User: A tyrosine sits in a loop just past one of the target's helices, offering both an aromatic ring and a hydroxyl. What protein is this, and what is set against it?

Reply: It is a putative DNA-binding transcriptional regulator from Enterobacteriaceae, possibly just one domain of it, and the binder is a nanobody. The structures and binding changes discussed here all come from computation, with nothing measured at the bench.

User: Here are the sequences, numbered sequentially with no antibody scheme.

Target: MAYMSIFTIDSTMNVASLTSYQTIKPMLSRYLYRQNTHPGENEGLALFIIKRTNLSRTHVFRVLADLKTGGYITMKRGKLVSIDRPLPEAY

Starting nanobody: QVQLQESGGGLVQAGGSLRLSCAASGITSDLYVPAWYRQTPGKQRERIAIILSHGGTDYVDSVKGRFTISRDDAKNTMYLQMNSLIPEDTAVYYCNLRYTTDDEISDFWGRGTQVTVSS

How do they meet?

Reply: The tyrosine is the target's Y72, and it accepts or donates a hydrogen bond with D58 in the binder's CDR2. From the same loop, L52 rests against the target's D66, Y72, P88 and Y91, S53 hydrogen-bonds to the target's D66, and H54 to the target's R62. The binder's V33, R98 and T100 gather around T69 on the target helix, while framework R47 bonds to the backbone of the target's G70.

Each step mutates the binder and is compared with the incumbent, the best design so far.

User: The first step combines L52->K, S53->L and G56->K in CDR2. What happens?

Reply: The variant is a poorer predicted binder, so the starting design stays. It has no reliable pose from which to read new contacts. Lysine brings a charge where L52 lies on the target's rings, and leucine lacks the hydroxyl that S53 offers the target's D66. G56 only grazes the target's Y91. Any of these mutations could be responsible.

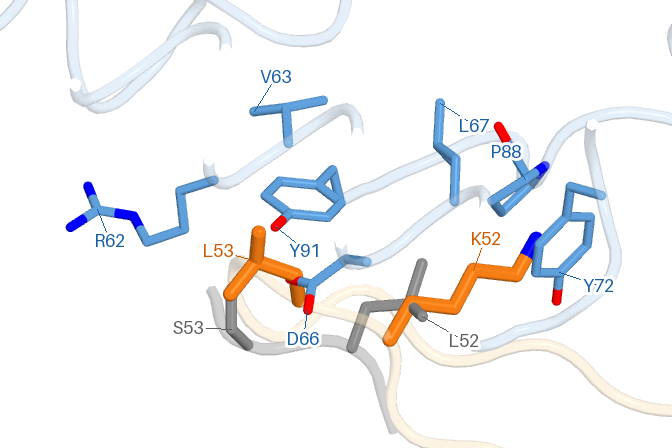
S53->L and L52->K are overlaid on the earlier pose near the target's D66, Y72 and Y91, with old side chains gray, new ones orange and target residues blue. Only one of the repeated predictions is pictured each time, with dashes for its possible hydrogen bonds; the text follows the consensus of the predictions, so the two can differ.

User: What about L52->F alone?

Reply: Predicted binding is improved, and this becomes the incumbent. Phenylalanine lies against the target's D66 and Y72, though it lacks leucine's contacts with P88 and Y91 in this model. A flat, nonpolar ring may simply fit better beside the target's Y72.

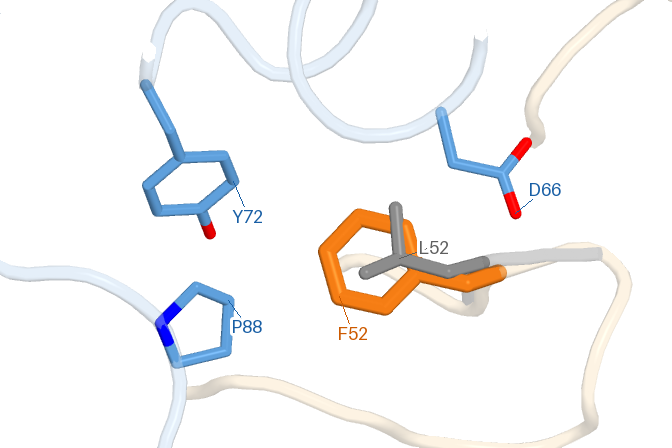
L52->F is shown by the target's D66, Y72 and P88, with the old binder overlaid on the new pose.

User: And Y32->H, in CDR1?

Reply: Predicted binding is essentially unchanged, and the mutation is not kept. Neither ring makes lasting contact with the target. The pose moves and the binder's H54 gains a hydrogen bond to the target's Y91, to no clear benefit.

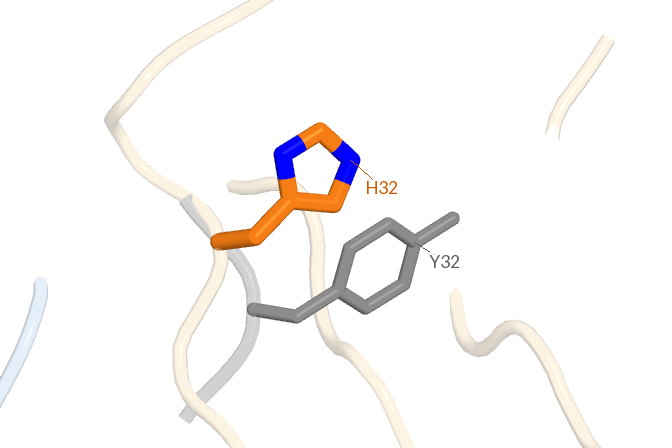
Y32->H is shown, with no target residue near enough to draw.

User: What does D58->A do?

Reply: It reduces predicted binding. In the incumbent, the binder's D58 hydrogen-bonds to the target's Y72 and sits against P88. The variant cannot be placed with confidence, but a methyl group could not keep that bond, which is the likely cost.

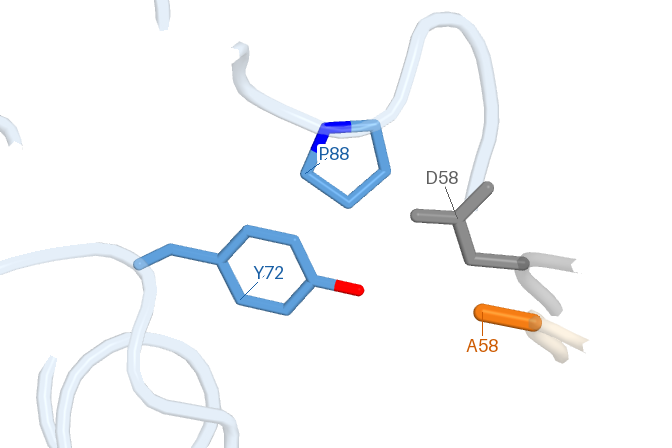
D58->A is shown beside the target's Y72 and P88.

User: And D58->Y?

Reply: This too is a poorer predicted binder, with an uncertain pose, so D58 stays. Tyrosine can form hydrogen bonds, but its hydroxyl sits at the end of a long, bulky side chain. Together, the two replacements suggest that a short acceptor suits the hydroxyl of the target's Y72.

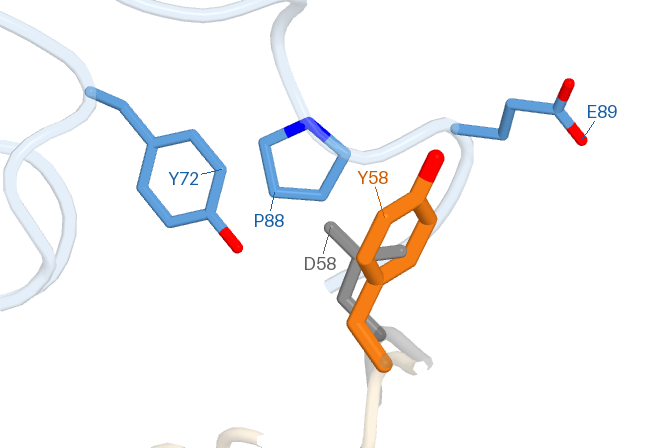
D58->Y is shown with the target's Y72, P88 and E89.

User: How do S53->R, G56->Y and R98->N fare together?

Reply: Predicted binding is reduced, and all are dropped. No dependable pose emerges. Arginine replaces the small serine bonded to the target's D66, tyrosine adds bulk near the target's Y91, and asparagine shortens a CDR3 side chain that leans on the target's T69. Their effects cannot be separated.

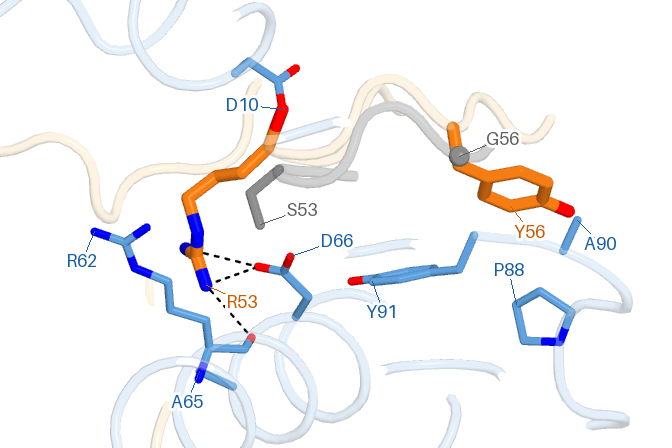
S53->R and G56->Y are shown near the target's R62, D66, P88 and Y91.

User: What comes of D102->A, in CDR3?

Reply: Predicted binding stays about level, so the incumbent stands. D102 has no consistent partner on the target. With alanine the pose shifts, and its backbone hydrogen-bonds to the target's K68. The acidic side chain appears dispensable in this design.

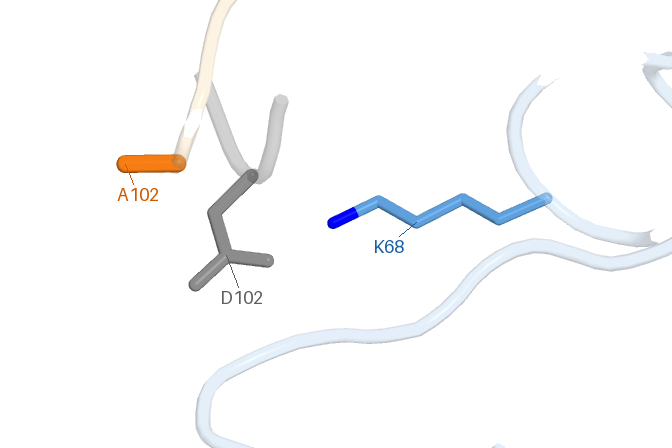
D102->A is shown next to the target's K68.

User: Back in CDR2, what about S53->T?

Reply: It is neither a better nor a poorer predicted binder, and serine is retained. Serine bonds to the target's D66 through both backbone and side chain. Threonine keeps the side-chain bond and adds some packing there, but loses the backbone bond, while the binder's H54 leaves the target's S17. Keeping a hydroxyl for the carboxylate may be why the swap is tolerated.

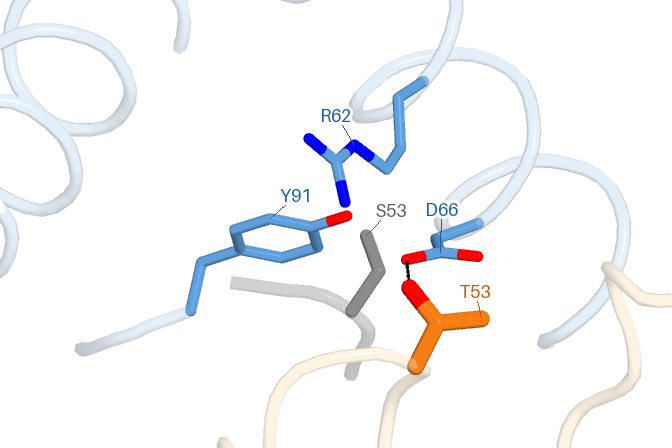
S53->T is shown with the target's R62, D66 and Y91.

User: Next come G56->R, Y99->N and D102->T. What is the result?

Reply: Predicted binding is sharply reduced, and the set is discarded without a trustworthy pose. In the incumbent, G56 just brushes the target's Y91, Y99 just brushes its T69, and D102 has no stable contact. Such light contacts do not explain the drop. A change in loop shape is possible, but no one mutation can be blamed.

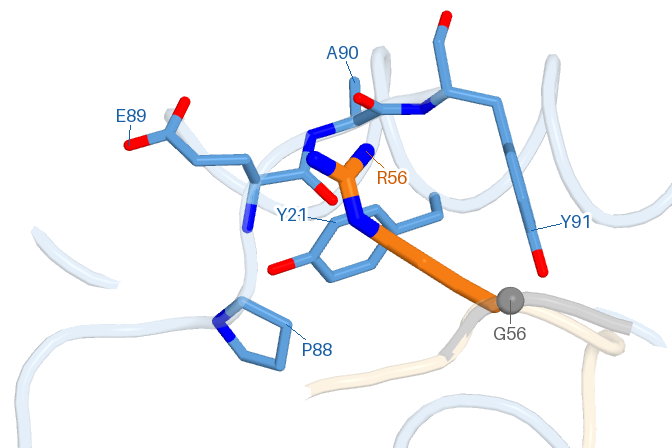
G56->R is overlaid on the earlier pose near the target's Y21, P88, E89 and Y91.

User: What does G55->L do by itself?

Reply: It gives a poorer predicted binder, so glycine remains. G55 has no regular contact with the target, and the variant's placement is unresolved. Glycine allows backbone angles that leucine disfavors, so the CDR2 turn may need it, or there may be no room for a side chain.

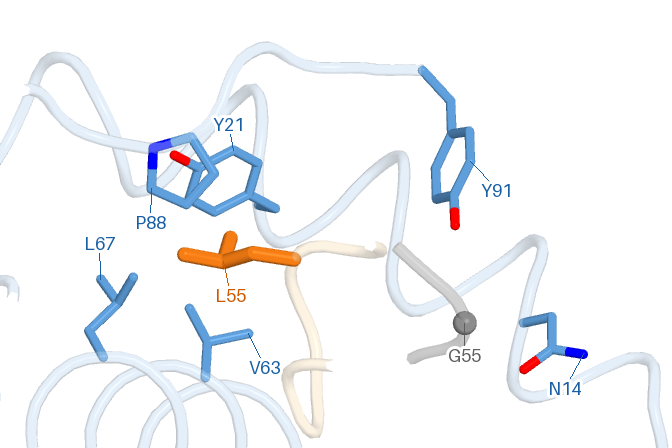
G55->L is overlaid on the earlier pose among the target's Y21, V63, L67 and Y91.

User: And V33->G with F52->I and D58->S?

Reply: That is a far poorer predicted binder, with no credible pose, and nothing carries forward. It removes the valine touching the target's T69, the ring against its D66 and Y72, and the carboxylate bonded to its Y72. The earlier steps make the changes at binder positions 52 and 58 plausible culprits, though neither is isolated here.

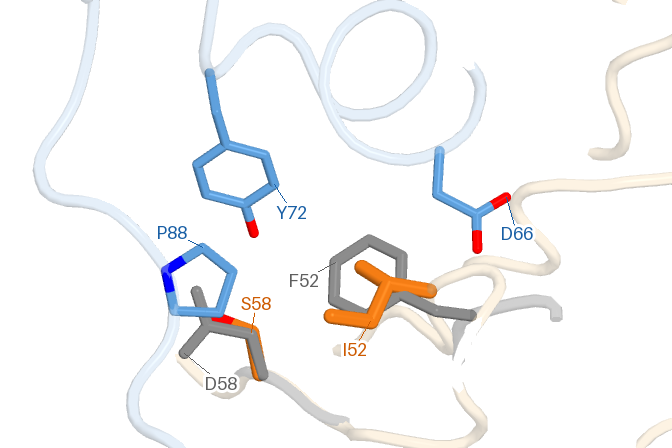
F52->I and D58->S are overlaid on the earlier pose by the target's D66, Y72 and P88.

User: How about P34->M, in CDR1?

Reply: Predicted binding improves, and M34 joins F52 in the incumbent. Neither proline nor methionine holds a contact with the target, so the effect looks indirect. The binder's I50 now meets the target's Y72, H54 bonds to the target's Y91 while leaving its S17, and R98 bonds to the backbone of the target's T69. Methionine may support the nanobody's core in a way that presents these residues better.

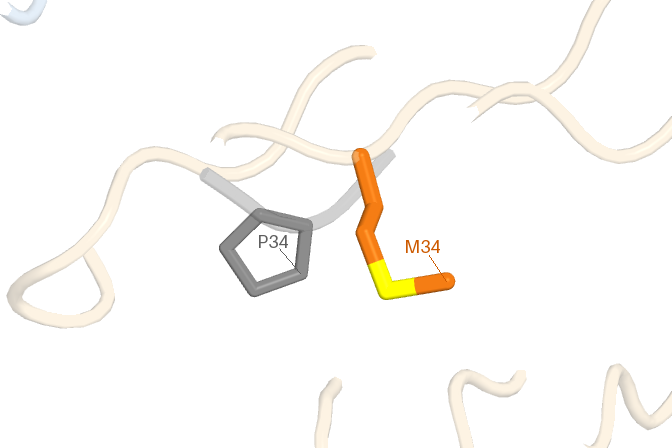
P34->M is shown, with no target residue within drawing range.

User: What follows from I50->T, S53->N and R98->H?

Reply: Predicted binding is greatly reduced, and the incumbent holds. The variant has no settled pose, and each mutation alters a contact residue. I50 lies on the target's Y72, S53 now bonds to both its R62 and D66, and R98 packs and bonds at its T69. How the loss divides among them is unknown.

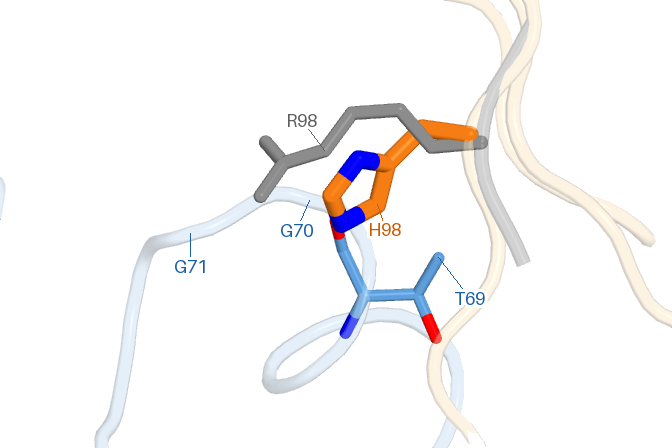
R98->H is overlaid on the earlier pose beside the target's T69, G70 and G71.

User: And I50->R alone?

Reply: A much poorer predicted binder results, so I50 stays. Isoleucine gives the target's Y72 a compact, nonpolar neighbor. Arginine is long and charged, and probably hard to accommodate there, although the model is too uncertain to show where it goes.

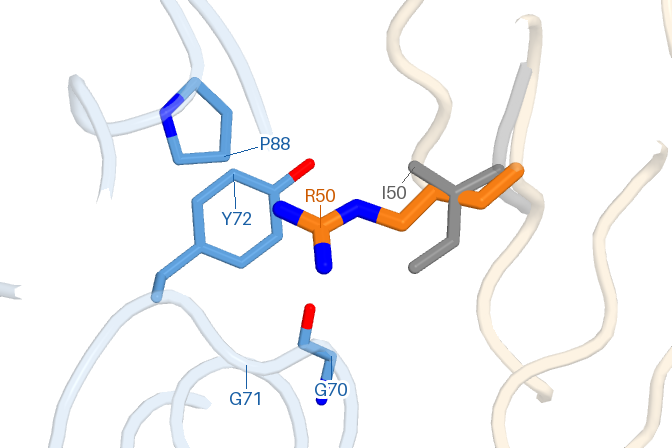
I50->R is overlaid on the earlier pose near the target's G70, G71, Y72 and P88.

User: What about V33->L?

Reply: There is no appreciable change in predicted binding, and valine is kept. Leucine still touches the target's T69 and also reaches its D66. Meanwhile the binder's I50 loses the target's Y72, and T100 loses the target's K68, so gains and losses may cancel.

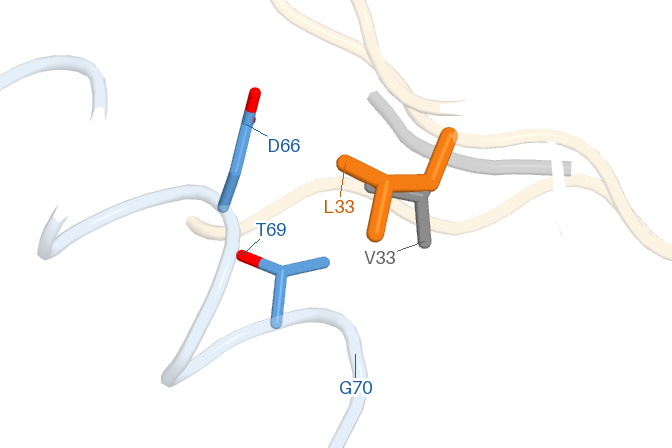
V33->L is shown with the target's D66, T69 and G70.

User: What happens with F52->Y?

Reply: Predicted binding is strongly reduced, and F52 remains. In the current incumbent, phenylalanine contacts the target's D66, Y72, P88 and Y91. Tyrosine keeps all of these and adds a hydrogen bond to the target's Y72, while the binder's H54 loses its bond to the target's Y91. The contacts alone hardly account for so large a drop. One possibility is that burying a hydroxyl among these rings costs more than the new bond repays.

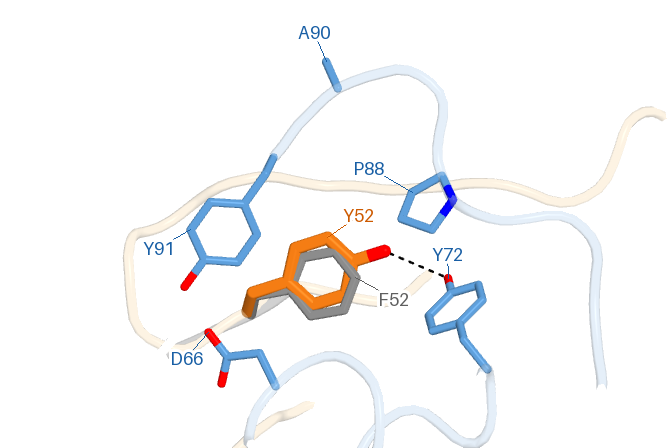
F52->Y is shown among the target's D66, Y72, P88 and Y91.

User: And V33->P together with R98->G and D107->S?

Reply: This is a better predicted binder and becomes the incumbent. The pose shifts, with P33 lying on the target's D66 as well as T69. G98 gives up arginine's packing but bonds to the target's T69 through its own backbone. S107 hydrogen-bonds to the target's K68, where D107 had no steady partner.

Elsewhere, the binder's Y37 bonds to the backbone of the target's T69, R47 settles against the target's G70, and I50 moves from the target's Y72 to its T69. F52 loses the target's P88, and H54 its bond to the target's Y91. Removing the long arginine may let the helix end nestle closer, but the credit belongs to the mutations as a group.

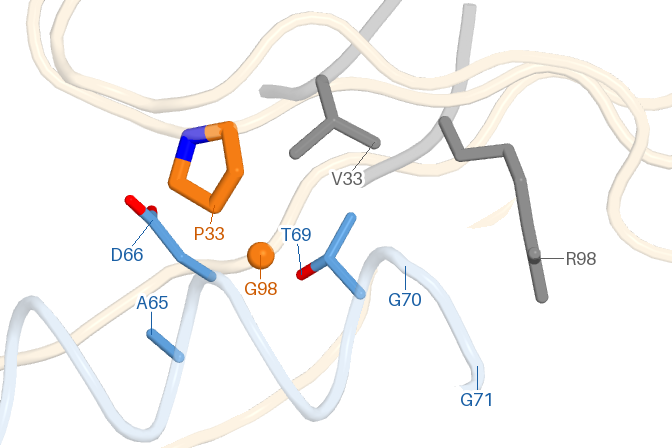
V33->P and R98->G are shown by the target's A65, D66, T69 and G70.

User: Which design is best overall?

Reply: That last one, carrying V33->P, P34->M, L52->F, R98->G and D107->S. It is a far better predicted binder than the start, and its interface is modelled with confidence.

Final nanobody: QVQLQESGGGLVQAGGSLRLSCAASGITSDLYPMAWYRQTPGKQRERIAIIFSHGGTDYVDSVKGRFTISRDDAKNTMYLQMNSLIPEDTAVYYCNLGYTTDDEISSFWGRGTQVTVSS

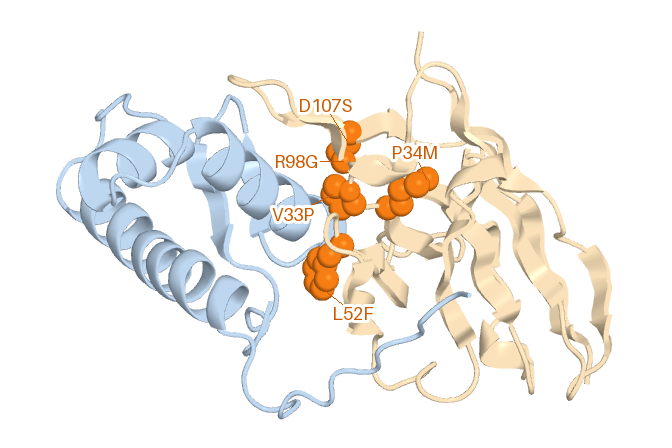
The whole final complex is shown with the target pale blue, the binder pale orange and side chains that differ from the start as orange spheres.

User: So what does this target want from a binder?

Reply: Around the target's D66, Y72 and Y91, the predictions favor a nonpolar aromatic ring at binder position 52. They also favor a small hydroxyl residue at 53 for the target's D66, and aspartate at 58 for its Y72.

At the target's T69 and G70, the favored design offers compact nonpolar residues, P33 and I50, along with G98, while framework Y37 and R47 bond to the target's backbone. Along the helix, the binder's S107 bonds to the target's K68, and I105 covers the target's F61, L64, A65 and M75, although I105 is never varied. Behind the interface, methionine is preferred to proline at binder position 34.

The predictions argue against tyrosine at binder position 52, arginine at 50, leucine at 55, and alanine or tyrosine at 58. Large residues at 53 and 56 are suspect too, though they appear only in combinations. An extra hydrogen bond does not by itself make a better predicted binder here, and the fit of the whole side chain seems to matter more.